A phenylalanine lies exposed on the helical surface of a bacterial nucleotidyltransferase, with small and aliphatic side chains beside it and charged ones farther out. This surface is the target for a minibinder of 72 residues. All structures and binding effects described here come from computation, and none from experiment.

Target sequence: MKDDIRYLQRFENFEKSFKLLQQALAIKTPTIIEKAGAIQFFESSFELSWKLMKDYLDFSGYSVNSPRNAIKQAFSMGIINNGDLWLDALNDRNLTVHTYDEAMANEVFNKTKEEYYDLLLQLYTEFKKKSCSD

Starting binder: QVSPDRRLINRIAAILYEAHMRALREARRLLRRADDDDDDDDDGDDLFDQAYSAVFDAFLDELFDALDDEDD

Structure prediction before any mutation:
Amino acid sequence: MKDDIRYLQRFENFEKSFKLLQQALAIKTPTIIEKAGAIQFFESSFELSWKLMKDYLDFSGYSVNSPRNAIKQAFSMGIINNGDLWLDALNDRNLTVHTYDEAMANEVFNKTKEEYYDLLLQLYTEFKKKSCSD
Amino acid sequence: QVSPDRRLINRIAAILYEAHMRALREARRLLRRADDDDDDDDDGDDLFDQAYSAVFDAFLDELFDALDDEDD
Repeated sequence: MKDDIRYLQRFENFEKSFKLLQQALAIKTPTIIEKAGAIQFFESSFELSWKLMKDYLDFSGYSVNSPRNAIKQAFSMGIINNGDLWLDALNDRNLTVHTYDEAMANEVFNKTKEEYYDLLLQLYTEFKKKSCSD
Repeated sequence: QVSPDRRLINRIAAILYEAHMRALREARRLLRRADDDDDDDDDGDDLFDQAYSAVFDAFLDELFDALDDEDD
């Protein structure tokens, strides 16, 4: 009895977080507070993204227990394209979670806008199709 | 007349920042308990990730449920 599909429920929250990230990144000339806000939306979107991968892998019969293993397995199955860049994003997320300073925040903000956003967009597009495949 | 999405975005970001700081405190608390049981380990990343993720994930669920209600 699988009327409730867990990865689709996870995707709903990922979609909400991702859309907030889009709005935060669209702010022209953001203040320091607004850059910090974009990083918060990156962190929430990244957290939900690897759990989305985990839930989809569970649905597909695979068990992963960490963000790193979720990314590696999702790449091997063709769910995501840029495994190495996803692992870079994981490293930067762990750095901002452990230590928070302005210089690192500016670097992470710029990488998010220029590189990591496209990772999340690709994942969003893939799972948006899955959510609409009825 | 144009809705100032910046104000809403900044308010939501501040709430997420508080959740992030709360999750860091909980993760550090769990890591400290593991140190009390075992001496000198640096394998606390899994424990840190588990504690951080559990607190942050629960908060995200509550936040996004509350945001859905504001569409009324």

The binder lays two helices across the site. In the first, I9, I12, A13 and L16 gather around that phenylalanine, target F41. In the second, F56, L60 and F64 cover an adjoining strip, while aspartates pair with target R10, K16, K51 and R93. Each mutant is made from the parent sequence, meaning the best design so far, and is compared with it.

The first mutation, F64I, replaces a ring in the binder's second helix that rests against target N13, K16 and S17. It is predicted to be damaging. The model finds no reliable placement for the mutant, so its contacts are unknown. A shorter, β-branched side chain may be a poor substitute for the flat face of phenylalanine.

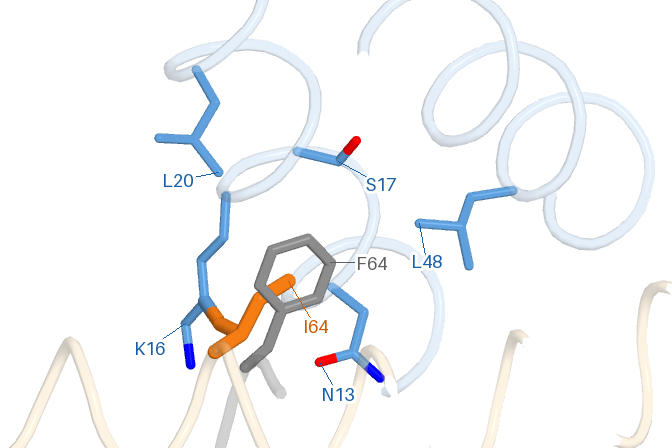
Binder F64I near target N13, K16 and S17, with the old side chain in gray, the new one in orange and target residues in blue. The close-ups each come from a single predicted structure, whose polar contacts are dashed; the text goes by what most predictions agree on, which may be fewer bonds.

One turn earlier, L60I alters a binder leucine that lies on target S44 and L48. The mutation is predicted to be tolerated, and the parent sequence is kept. Isoleucine only grazes target S44, which suggests that some close packing can be given up here at little cost.

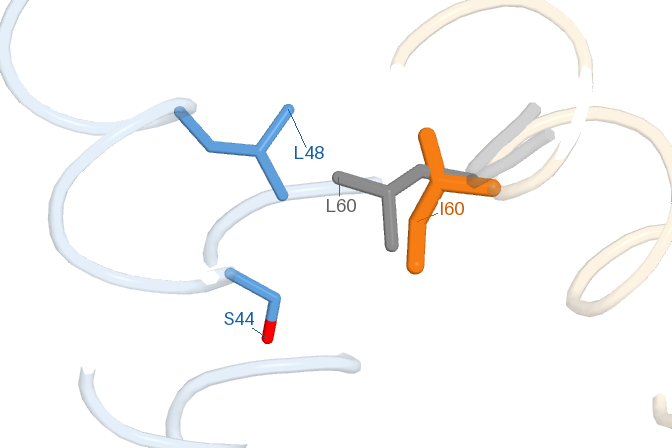
Binder L60I beside target S44 and L48.

I9F and N10S come together in the first helix, where binder I9 contacts target Q23, A24 and F41, and binder N10 hydrogen-bonds to target E34. By the model, this mutant is far less likely to bind. No dependable complex emerges. The ring may crowd the space beside target F41, or serine may fall short of the glutamate, but the effects cannot be separated.

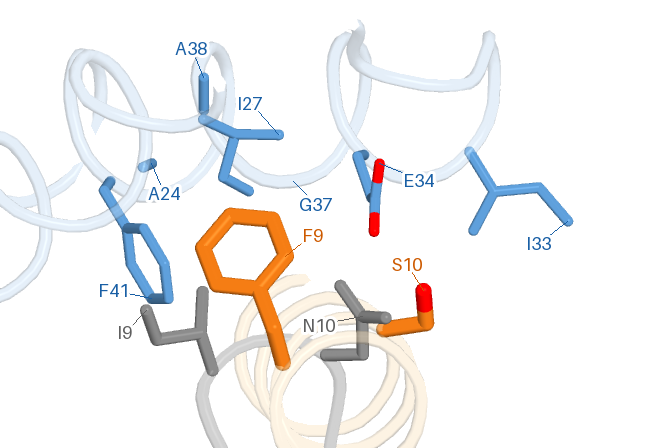
Binder I9F and N10S among target A24, I27, E34 and F41.

F56Y adds a hydroxyl to the binder ring that sits over target S44 and E47. The mutant is predicted to bind better and becomes the parent sequence. Tyrosine keeps the same partners, and binder D57 now lies near the like-charged target E47, so the contacts do not explain the gain. A ring with a polar tip may simply suit these polar surroundings.

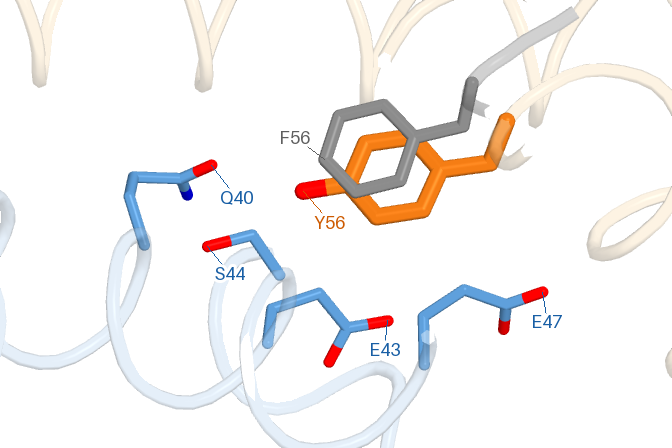
Binder F56Y with target Q40, E43, S44 and E47.

The next mutant combines L16A, at a leucine touching target Q40, F41 and S44, with F64Q, at the ring over target N13, K16 and S17. The pair is predicted to be severely damaging, and the binder cannot be placed with confidence. Each helix loses nonpolar surface, a plausible cause, although the share of each mutation is unknown.

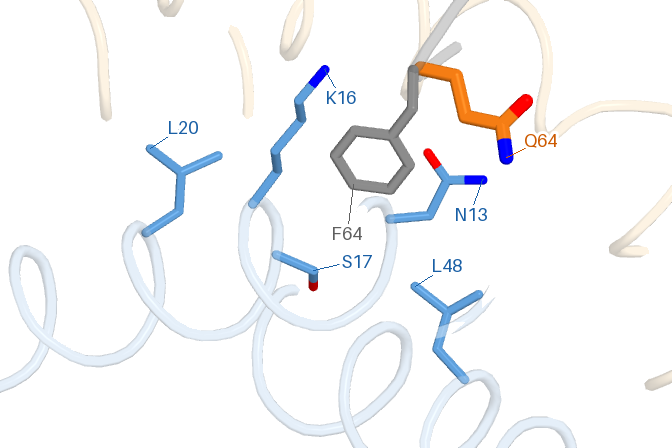
Binder F64Q facing target N13, K16 and S17.

P4L removes a proline near the binder's N terminus that contacts target Q23 and A26, while F64W enlarges the ring beside target N13, K16 and S17. Predicted binding is far worse, again without a trustworthy structure. The indole could be too bulky for its place, but losing the proline could also disturb the start of the first helix.

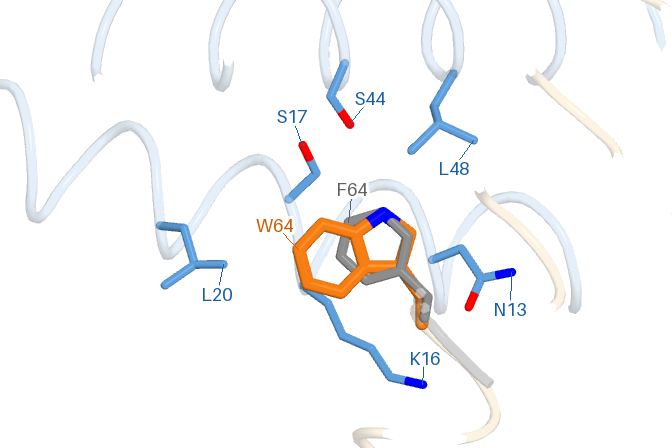
Binder F64W amid target N13, K16, S17, L20 and L48.

F64Y makes a smaller addition to the same ring, still lodged against target N13, K16 and S17. The model rates this mutant about as likely to bind as the parent sequence, which stays in place. Tyrosine preserves the packing and hydrogen-bonds to target S17 and S44, while binder P4 loses contact with target Q23. The new bonds may only repay the cost of taking the hydroxyl out of water.

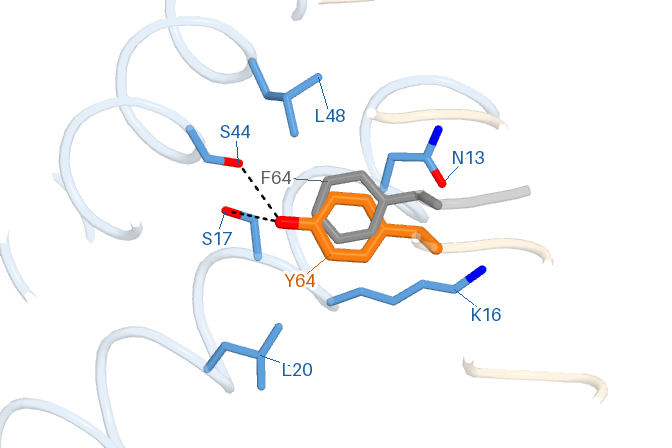
Binder F64Y with target N13, K16, S17 and S44.

In the first helix, H20K replaces a histidine that only brushes target Q40, E43, T96 and V97. This mutation is predicted to be strongly advantageous and enters the parent sequence. Lysine lies along target E43 and V97, forms a salt bridge with E43 and hydrogen-bonds to the backbone of T96. Elsewhere, binder D68 settles against target K16, and binder D57 is no longer close to target E47. The likely advantage is reach combined with charge: a flexible chain supplies packing and carries an ammonium group to acceptors that histidine hardly engages.

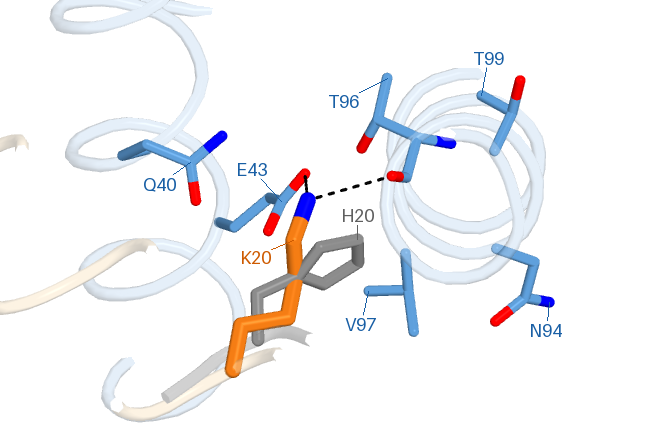
Binder H20K near target Q40, E43, T96 and V97.

D5L puts a nonpolar side chain early in the first helix, where aspartate has no lasting contact with the target. Predicted binding is essentially unchanged, and the mutation is not retained. Leucine just reaches target Q23, probably burying too little surface to matter.

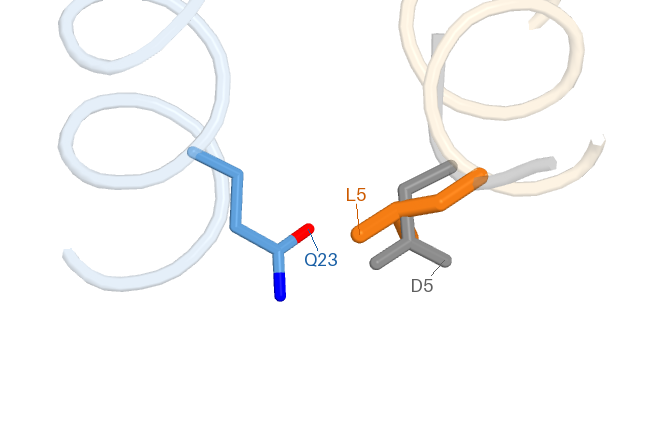
Binder D5L beside target Q23.

I9L and D57T alter both helices. Binder I9 nestles against target Q23, A24 and F41, and binder D57 forms salt bridges with target R10 and K51. By the model, the mutant is more likely to bind, and both mutations are carried forward. Leucine keeps the partners of isoleucine, whereas threonine only skims target R10, E47, L48 and K51. Binder D61 takes up a salt bridge with target R10, and binder N10 loses its hydrogen bond to target E34. Leucine's greater preference for helices may help, as may removing a negative charge from the vicinity of target E47, but neither mutation is tested alone.

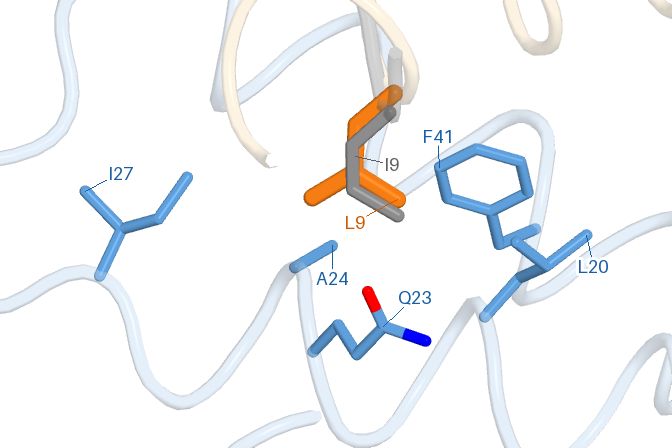
Binder I9L among target L20, Q23, A24 and F41.

R29E reverses a charge farther along the first helix, at a position with no persistent target partner. It is predicted to be neutral and leaves the parent sequence as it is. Glutamate finds no partner either, as expected for a position outside the interface.

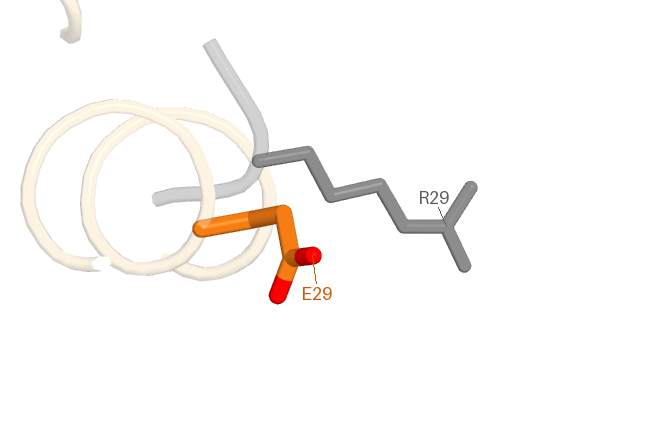
Binder R29E, with no target residue close enough to be drawn.

R29E is then paired with N10Y, at an asparagine that now makes only glancing contact with target I33 and E34. This mutant is predicted to bind worse. Tyrosine leans on target E34 and hydrogen-bonds to it, while binder E29 stays unengaged. The second helix gains contacts with target K51, P67 and R93, but binder S53 loses its hydrogen bond to target K51. Because R29E alone makes little difference, N10Y is the probable cause, perhaps because accommodating the ring shifts the whole binder.

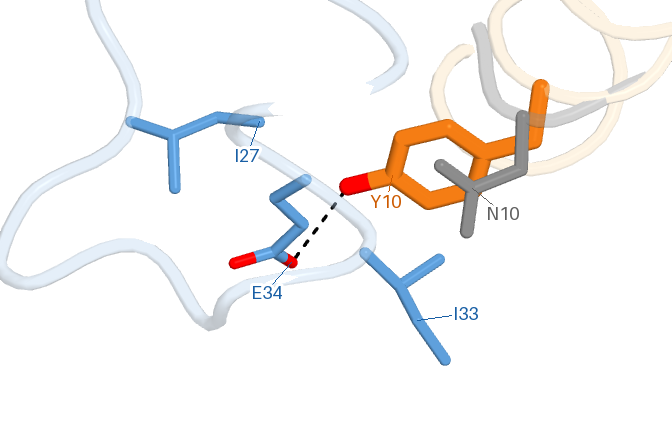
Binder N10Y next to target I27, I33 and E34.

Y17R exchanges a first-helix tyrosine that rests on target Q40 and hydrogen-bonds to target Y100. The model predicts a damaging effect. Arginine scarcely meets Q40 and makes no bond to Y100. Binder Y52 and Y56 gain contacts with target R93 and Q40, respectively, but binder L16 leaves target S44 and binder S53 loses its bond to target K51. A rigid ring with a distal hydroxyl seems to fit here better than a flexible cation.

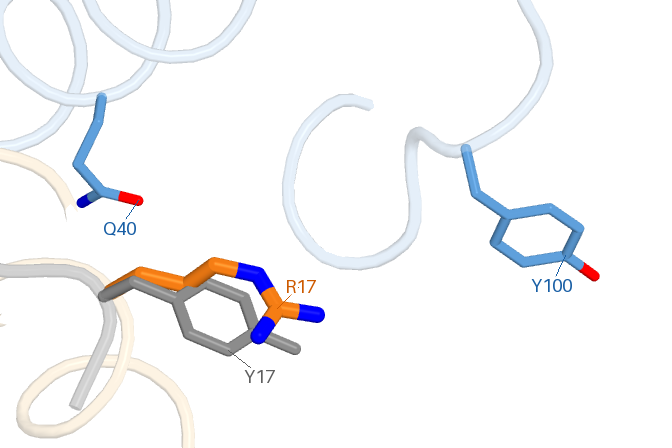
Binder Y17R with target Q40 and Y100.

Y17H places a smaller ring at that same contact with target Q40 and Y100, accompanied by A54D at a second-helix alanine just within reach of target K51. Binding is predicted to be worse. Histidine contacts and hydrogen-bonds to Q40, aspartate forms a salt bridge with K51, and binder S53 trades its bond to K51 for one to target W50. The link to target Y100 disappears, as does the packing of binder L16 on target S44 and binder K20 on target V97. The new polar pairs apparently fail to offset these losses, though either mutation could be responsible.

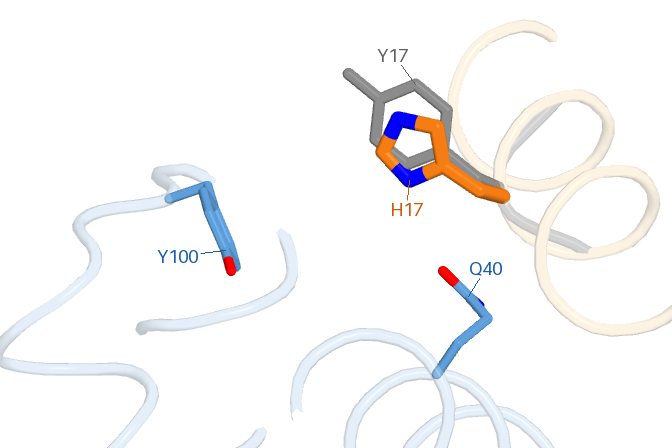
Binder Y17H with target Q40 and Y100.

F64Y returns in the current parent sequence, where phenylalanine contacts target L20 and L48 as well as N13, K16 and S17. It is again predicted to be tolerated and is not adopted. Tyrosine keeps all these partners and adds hydrogen bonds to target S17 and S44, plus a backbone hydrogen bond with target K16. The repeated result suggests that the ring matters more than the hydroxyl.

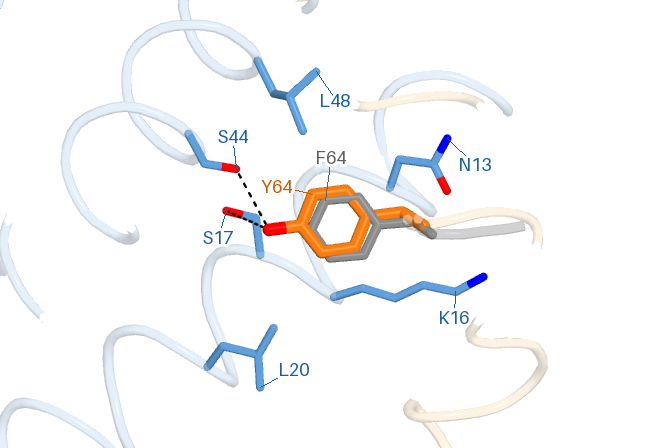
Binder F64Y surrounded by target K16, S17, L20, S44 and L48.

D49S and L60A shorten two side chains of the second helix: an aspartate paired with target R93 and the leucine on target S44 and L48. The mutant is less likely to bind, by the model. Serine holds R93 through a hydrogen bond in place of the salt bridge, and alanine makes no stable contact. Binder Y52 and S53 pick up packing on target E47 and W50, respectively, while S53 loses its bond to target K51. The lost charge pair, a gap at binder position 60, or both may account for the result.

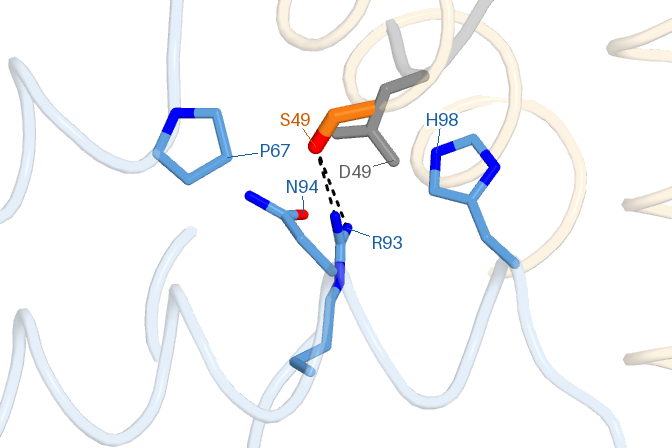
Binder D49S near target P67, R93, N94 and H98.

F48K and F64A remove two rings from the second helix, the first lying against target H98 and the second against target N13, K16, S17, L20 and L48. Together they are predicted to be highly damaging. Neither new residue holds a target contact. Binder K20 loses its packing on target E43 and its bond to the T96 backbone, bonding to target Q40 instead. Binder L16 parts from target S44, and binder Y52 engages target H98. Losing the rings probably unsettles both helices. That fits the other results at binder position 64, although F48K may contribute.

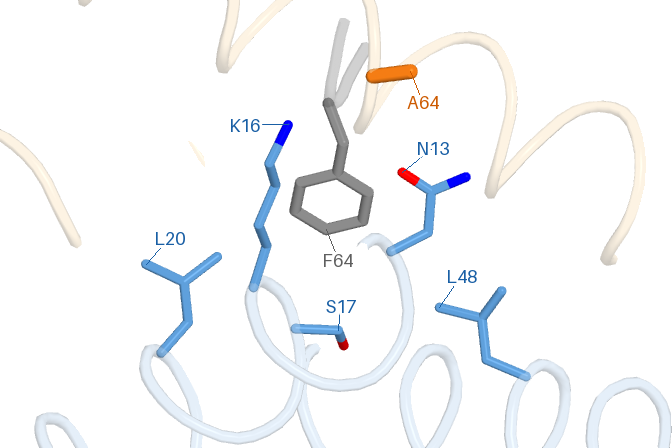
Binder F64A opposite target N13, K16, S17, L20 and L48.

The best design carries I9L, H20K, F56Y and D57T. It is predicted to bind far better than the starting binder, and its interface is modelled with confidence.

Final binder: QVSPDRRLLNRIAAILYEAKMRALREARRLLRRADDDDDDDDDGDDLFDQAYSAVYTAFLDELFDALDDEDD

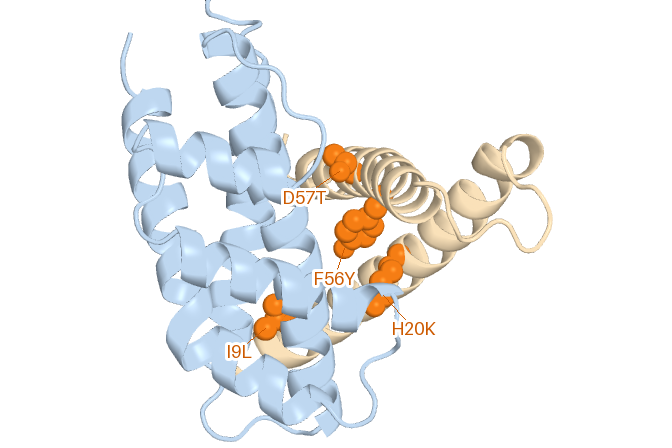
The final complex, with the target in pale blue, the binder in pale orange and side chains that differ from the start as orange spheres.

Against this target, the predictions favor a nonpolar core bordered by well-placed polar groups. On the binder's first helix, that means aliphatic residues at 9, 12, 13 and 16 around target F41, and a tyrosine at 17 spanning target Q40 and Y100. Lysine at 20, reaching target E43 and the T96 backbone, gives the clearest predicted gain. On the second helix, the model prefers tyrosine to phenylalanine at 56, accepts leucine or isoleucine at 60, and favors phenylalanine or tyrosine at 64. Threonine at 57 is supported only in company with leucine at 9. Around this core, binder R6, D49, D61 and D68 complement target E34, R93, R10 and K16, and binder S53 bonds to target E47 and K51.

The predictions argue against isoleucine at binder position 64, arginine at 17 and, probably, tyrosine at 10. Paired mutations also counsel caution over a ring at 9, alanine at 16 or 60, and a much larger, smaller or more polar residue at 64. The substitutions at peripheral positions 5 and 29 offer little. An added hydrogen bond or salt bridge does not by itself improve predicted binding, and is most promising where it engages a loosely contacted part of the target while leaving the existing packing intact.